# Designing a nanobody against a bacterial DUF4160 protein

The target is a DUF4160 domain-containing protein from bacteria.

Target sequence: MPTVFRHDGFRFFFYSNEGDPREPVHIHVMGQGGEVKFWLMPDVTVARSDGLDARTLRRLAKVVAEHANEIERAWDEHFR

Starting nanobody, numbered sequentially along its chain: QVQLVETGGGLVQPGGSLRLSCTASGFTDDVGGMNWVRQAPGKGLEWLSGISYIGGRTYYADSVKGRFTISRDNAKNTLYLQMNSLQPDDTAVYFCAKGDPLIGGSFSLDSFDIWGQGTQVTVSS

Folding the sequences together gives this model.
Amino acid sequence: MPTVFRHDGFRFFFYSNEGDPREPVHIHVMGQGGEVKFWLMPDVTVARSDGLDARTLRRLAKVVAEHANEIERAWDEHFR
Amino acid sequence: QVQLVETGGGLVQPGGSLRLSCTASGFTDDVGGMNWVRQAPGKGLEWLSGISYIGGRTYYADSVKGRFTISRDNAKNTLYLQMNSLQPDDTAVYFCAKGDPLIGGSFSLDSFDIWGQGTQVTVSS
Repeated sequence: MPTVFRHDGFRFFFYSNEGDPREPVHIHVMGQGGEVKFWLMPDVTVARSDGLDARTLRRLAKVVAEHANEIERAWDEHFR
Repeated sequence: QVQLVETGGGLVQPGGSLRLSCTASGFTDDVGGMNWVRQAPGKGLEWLSGISYIGGRTYYADSVKGRFTISRDNAKNTLYLQMNSLQPDDTAVYFCAKGDPLIGGSFSLDSFDIWGQGTQVTVSS
């Protein structure tokens, strides 16, 4: 489960190659007792979440959008 | 509350050009994608184009690719549609619409939660 980066007490990471690499590019975020999966393409959207309120989800979505190029590069490196 | 207002519609001759604007007002710190949609007389809604929150990714329906160009100016909270080579079949009410990333989409008609009132574009001699 490689960490791509950390931000504001949240861990932004990928799961290993157990089925996830066949999906469109996405990132998992974990922290503050909750978790969320974001799709990056065609734009940043919530795939699923647990334990995080809407305000936090919107803030994390903004962070993912602002780091989208870094995440996509890391995705390509990890799942090439 | 977020409001979207379209301007720039009007009457244009075939082969002409128009630039539509969509200005967002109110609280706009949402990361949802911005979109252009049209409805021709007696027809359903047609998604035309979308642009990501950051403005780095643009998407087009095949029917307008090469003729229409979407862009945004985040400092002005304004979305644009440059429409070239207009033909009578482009006659429609043109809407801007905003997706909500929390409900699973930025560029699907079913995901748009905020719509403008529309601006009429008429292409006729």

All structures and binding effects described here are predicted by computation, and none is measured.

## Round 1: S106P

Q: What happens when proline replaces S106 in the binder's CDR3 loop?

A: Predicted binding is about the same, so the starting design remains the template, the best design so far. Serine hydrogen-bonds to and rests against target D43, whereas proline lies against target P42 and T45. Other contacts come and go, and the gains and losses seem to cancel.

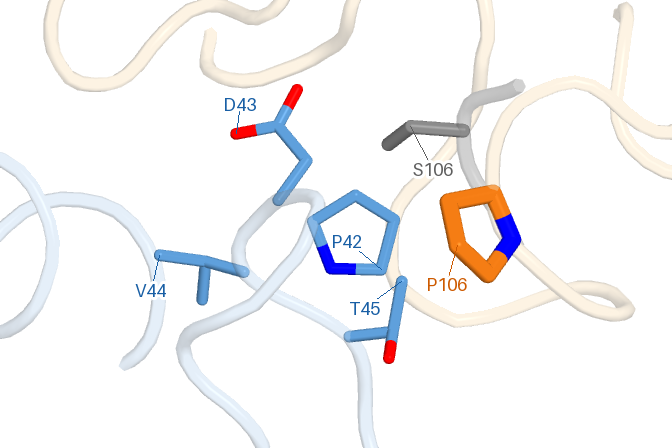
S106P near target P42, D43, V44 and T45, with the old side chain gray, the new one orange and target residues blue. In every panel, a dashed line is a polar contact in that particular model; a bond that most other predictions lack is treated as absent in the text.

## Round 2: G32R

Q: How does the binder fare with arginine in place of G32 in CDR1?

A: It ranks far worse. Glycine only grazes target D43, and the arginine variant has no reliably predicted binding arrangement. The loop may need glycine's small size or flexibility, though the contacts cannot confirm this.

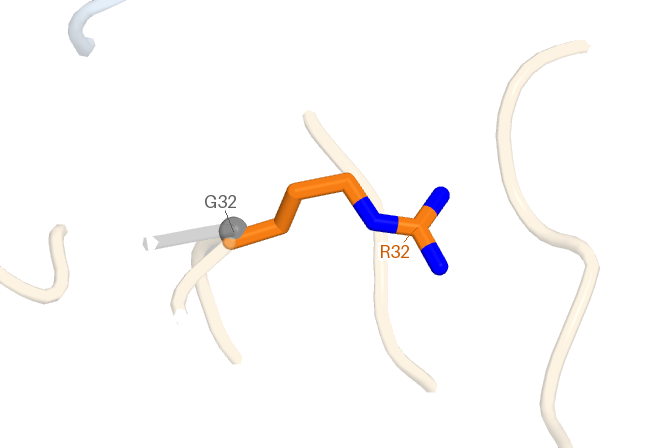
G32R, with the variant overlaid on the template's pose.

## Round 3: L102V

Q: What follows from shortening the binder's L102, in CDR3, to valine?

A: Predicted binding is much weaker. Leucine nestles between V46 on a target strand and A54, L57 and R58 on a target helix. The variant cannot be placed with confidence. Valine is also hydrophobic, but it branches closer to the backbone and probably cannot fill this patch.

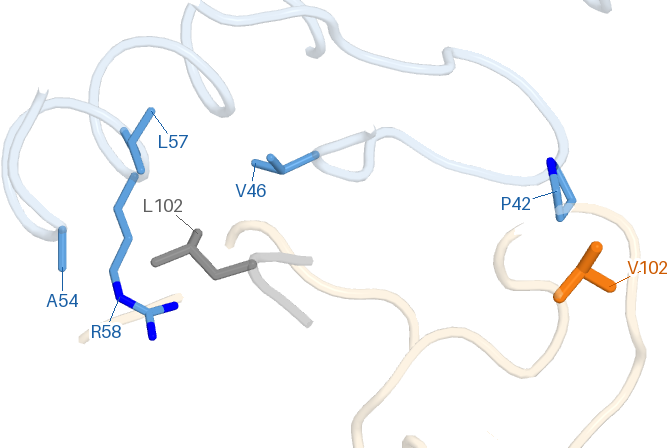
L102V overlaid on the template's pose, among target P42, V46, A54, L57 and R58.

## Round 4: R57M

Q: What is the effect of exchanging R57, in the binder's CDR2, for methionine?

A: The substitution is strongly disfavored by the calculation. Arginine lies along target M41, hydrogen-bonds to the backbone of target L40 and forms a salt bridge with target E72. No dependable complex emerges with methionine, plausibly because it mimics arginine's nonpolar stem but lacks the charged, hydrogen-bonding tip.

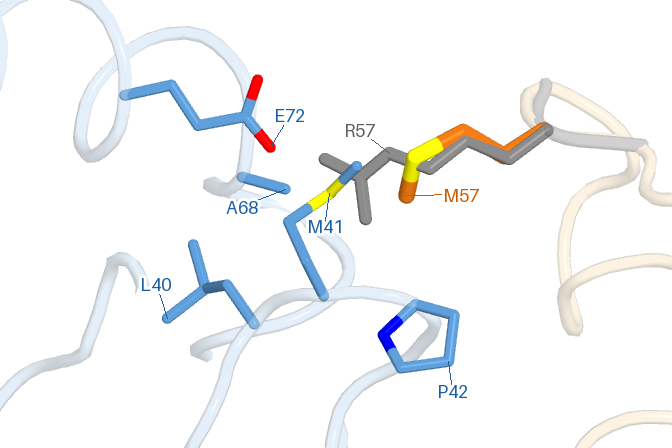
R57M overlaid on the template's pose, near target L40, M41, P42, A68 and E72.

## Round 5: F107L

Q: How does leucine compare with the binder's F107 in CDR3?

A: It underperforms in silico. Phenylalanine rests against P42 and D43 in a target loop, while the leucine variant's placement is uncertain. A broad, flat ring may cover this loop better than a branched side chain does.

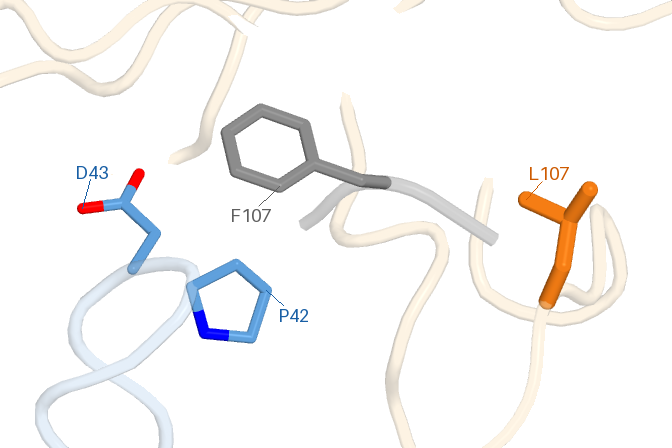
F107L overlaid on the template's pose, beside target P42 and D43.

## Round 6: G104E

Q: What happens when glutamate replaces the binder's G104 in CDR3?

A: Predicted binding is much stronger, and G104E joins the template. Glycine only skims target T45 and V46. Glutamate hydrogen-bonds to target W39 and lies against both that residue and target A47. Its carboxylate suits tryptophan's ring NH, while its methylene groups can cover nonpolar surface.

Elsewhere, binder V31 gains contact with target A65, and binder I54 with target V44. Binder S106 gives up target D43 for P42, and binder Y59 loses its hydrogen bond to the target backbone. The new hold on the target's strands appears to outweigh these losses.

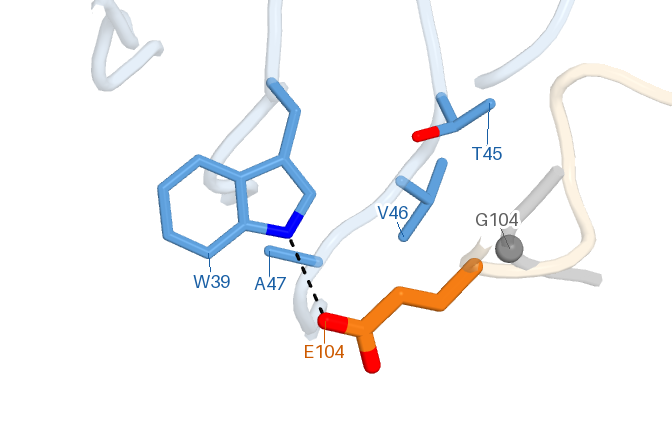
G104E with target W39, T45, V46 and A47.

## Round 7: G32Y

Q: On the new template, how does tyrosine do in place of G32 in CDR1?

A: It ranks worse. Like glycine, tyrosine only brushes target D43. Some contacts appear elsewhere, but binder Y53 loses its backbone hydrogen bond to target D43 and its contact with target A65, and binder I54 leaves target V44. Together with G32R, this suggests that bulk here disturbs the neighboring loops.

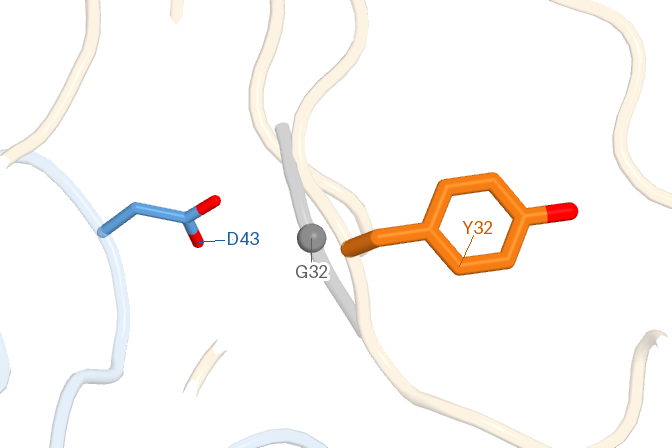
G32Y beside target D43.

## Round 8: S106G

Q: What comes of trimming the binder's S106, in CDR3, to glycine?

A: The substitution is favored by the calculation and is carried forward alongside G104E. Serine in this template rests on target P42, whereas glycine hardly meets the target, just skimming T45. However, the backbone of binder G105 now hydrogen-bonds to target T45, and binder F107 settles against target D43. Glycine may allow a loop shape that serine and proline adopt less easily.

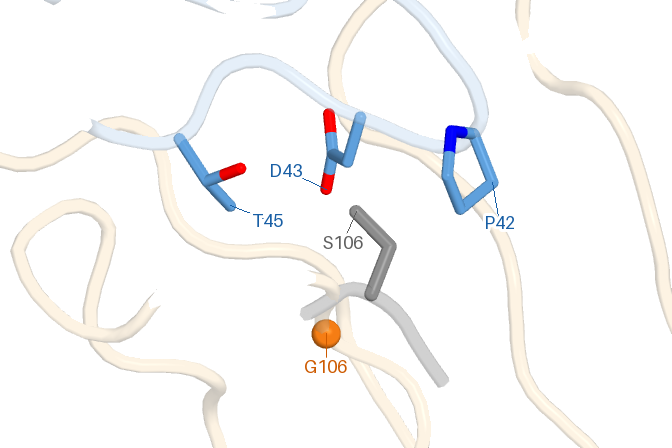
S106G near target P42, D43 and T45.

## Round 9: V31R

Q: How does the design respond to arginine at the binder's V31 in CDR1?

A: It underperforms by a wide margin in silico. Valine sits against A61, K62 and A65 on the target helix, and the variant has no trustworthy bound model. Arginine is probably too large for this spot, and target R58 and K62 may also repel its charge.

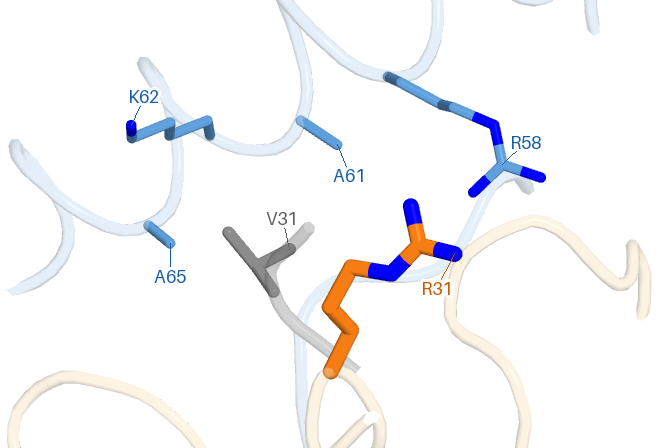
V31R with target R58, A61, K62 and A65.

## Round 10: G33R

Q: What does arginine do in place of G33, also in the binder's CDR1?

A: It is computed to be highly unfavorable. Glycine's backbone hydrogen-bonds to target D43, while arginine merely leans on that residue. Binder D30 gains packing with target R58, but in CDR3, E104, G105 and F107 lose their contacts with target A47, T45 and D43, respectively. The added bulk seems to unseat that loop.

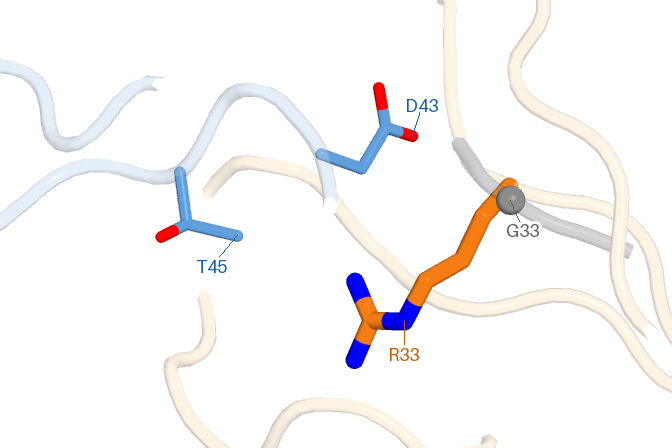
G33R next to target D43 and T45.

## Round 11: E104L

Q: What if the binder's E104, in CDR3, becomes leucine?

A: Predicted binding is far weaker. Glutamate both covers target W39 and A47 and hydrogen-bonds to the tryptophan. Leucine could offer packing but cannot accept that bond, which may be why the calculation finds no convincing fit for this variant.

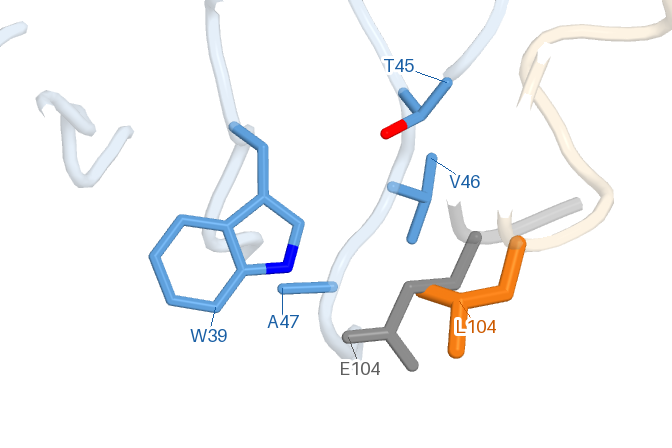
E104L with target W39, T45, V46 and A47.

## Round 12: D29Q

Q: How does glutamine compare with the binder's D29 in CDR1?

A: The two rank about equally, and the template keeps aspartate. It only brushes target K62, and glutamine makes no lasting contact with the target. This position seems too peripheral for the lost charge to matter much.

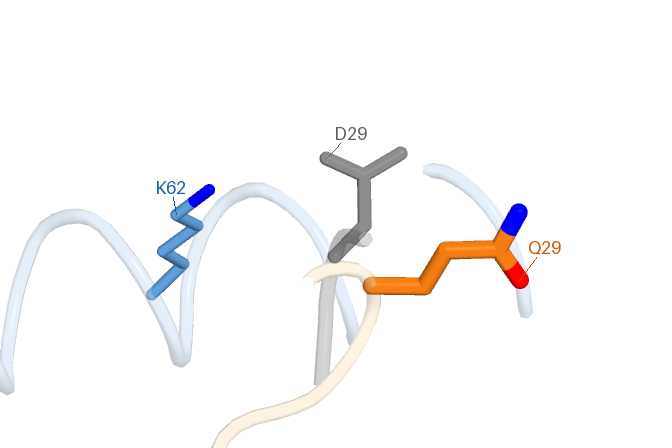
D29Q near target K62.

## Round 13: Y53A

Q: What is the result of replacing Y53, in the binder's CDR2, with alanine?

A: The variant ranks far worse. In the template, tyrosine lies against A65 on the target helix. With alanine, the binder's position on the target is unresolved, and a methyl group presumably cannot fill the space that the ring occupies.

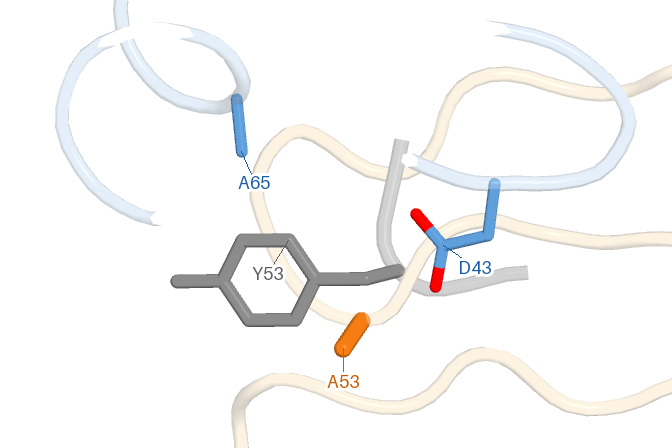
Y53A with target D43 and A65.

## Round 14: P101I

Q: How does isoleucine fare in place of the binder's P101 in CDR3?

A: The calculation strongly disfavors it. Proline's backbone hydrogen-bonds to the backbone of V46 on the target strand, and the variant yields no reliable complex. Isoleucine has the same backbone carbonyl, so the likely difference is that proline's ring holds the loop in position to use it.

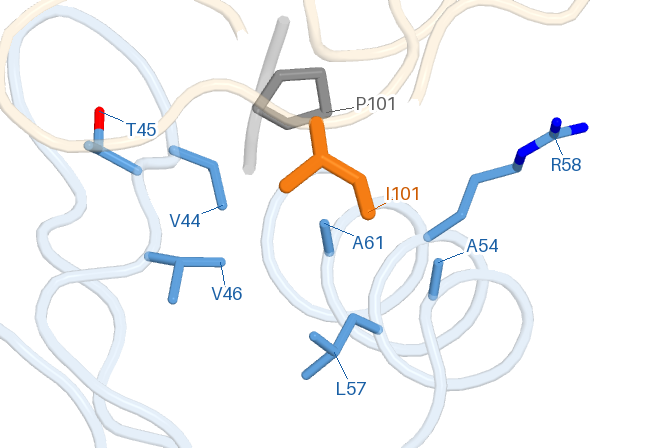
P101I among target V44, T45, V46, A54, L57, R58 and A61.

## Round 15: V31L

Q: What happens when the binder's V31, in CDR1, is lengthened to leucine?

A: Predicted binding is much weaker. Valine fits against target A61, K62 and A65, while the leucine variant cannot be positioned with any assurance. Since neutral leucine and charged arginine both do poorly, size and shape look like the main constraint.

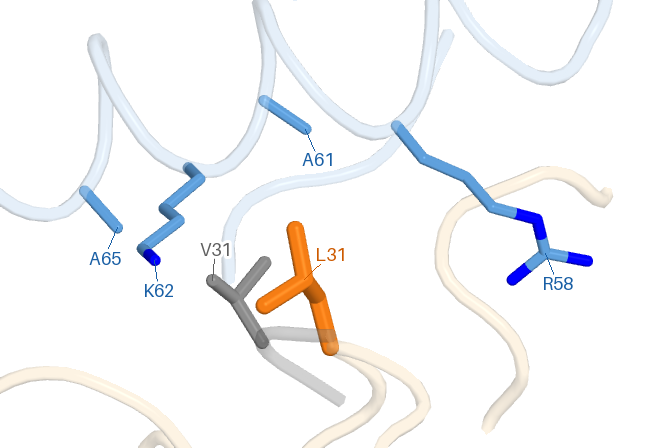
V31L with target R58, A61, K62 and A65.

## Round 16: E104P

Q: What does proline do in place of the binder's E104 in CDR3?

A: It greatly underperforms in silico. Glutamate's hydrogen bond and packing with target W39 disappear, and proline only grazes target V46 and A47. Binder G105 also loses its backbone hydrogen bond to target T45, and new contacts from CDR2 do not appear to compensate. As with leucine, the missing bond to tryptophan is a plausible cause.

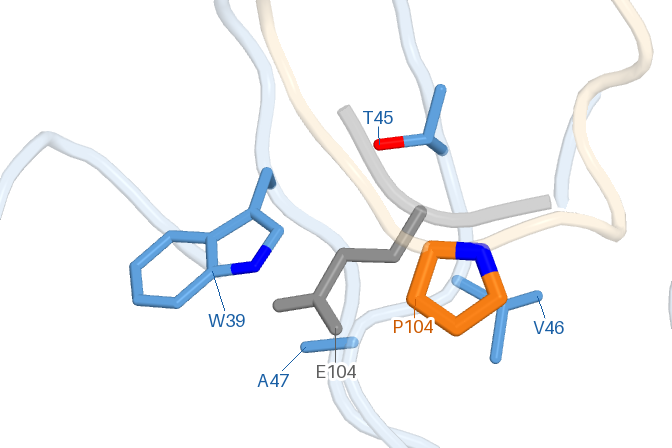
E104P with target W39, T45, V46 and A47.

## Round 17: Y53K

Q: How does lysine compare with the binder's Y53 in CDR2?

A: It is computed to be very unfavorable. Tyrosine rests on target A65, whereas the lysine variant has no well-defined place on the target. Neither short alanine nor long, charged lysine stands in for the ring, which may both cover the helix and support the binder's own loop.

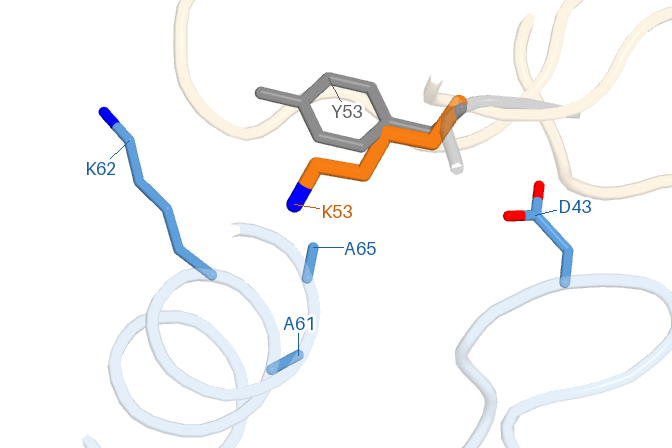
Y53K overlaid on the template's pose, near target D43, A61, K62 and A65.

## The resulting design

The best design overall carries G104E and S106G. It ranks far better than the starting nanobody, and its interface is predicted with moderate confidence.

Final sequence: QVQLVETGGGLVQPGGSLRLSCTASGFTDDVGGMNWVRQAPGKGLEWLSGISYIGGRTYYADSVKGRFTISRDNAKNTLYLQMNSLQPDDTAVYFCAKGDPLIEGGFSLDSFDIWGQGTQVTVSS

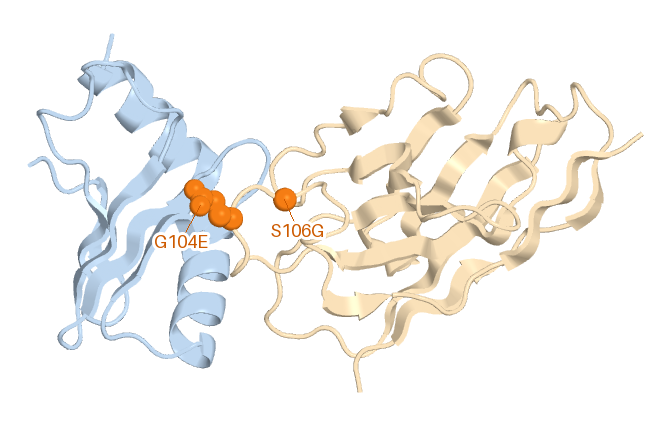
The final complex, with the target pale blue, the binder pale orange and the G104E and S106G substitutions as orange spheres.

## What this target wants from a binder

Along the target's strands, the predictions favor a CDR3 with glutamate at 104, able both to pack against target W39 and to hydrogen-bond to it. Binder P101 and G105 supply backbone hydrogen bonds to target V46 and T45, respectively, and glycine at 106 seems to help the loop settle.

Against the target's helix, they favor closely fitted side chains on the binder: valine at 31, tyrosine at 53 and leucine at 102. Binder I54 adds nonpolar contact, and binder D30 and D100 form salt bridges with target R58, though no substitution tests these positions.

At the target loop from L40 to D43, the predictions favor binder F107, R57 and G33: an aromatic ring, a long basic side chain and a glycine that hydrogen-bonds through its backbone. Binder Y59 also rests on target P42. In the final model, R57 retains only its packing with target M41, so the role of its charge is uncertain.

The changes to avoid on the binder, by these calculations, are added bulk at 31, 32 or 33, loss of the rings at 53, 101 or 107, methionine at 57, a shorter side chain at 102, and leucine or proline at 104. Even conservative substitutions such as V31L and L102V are predicted to weaken binding greatly.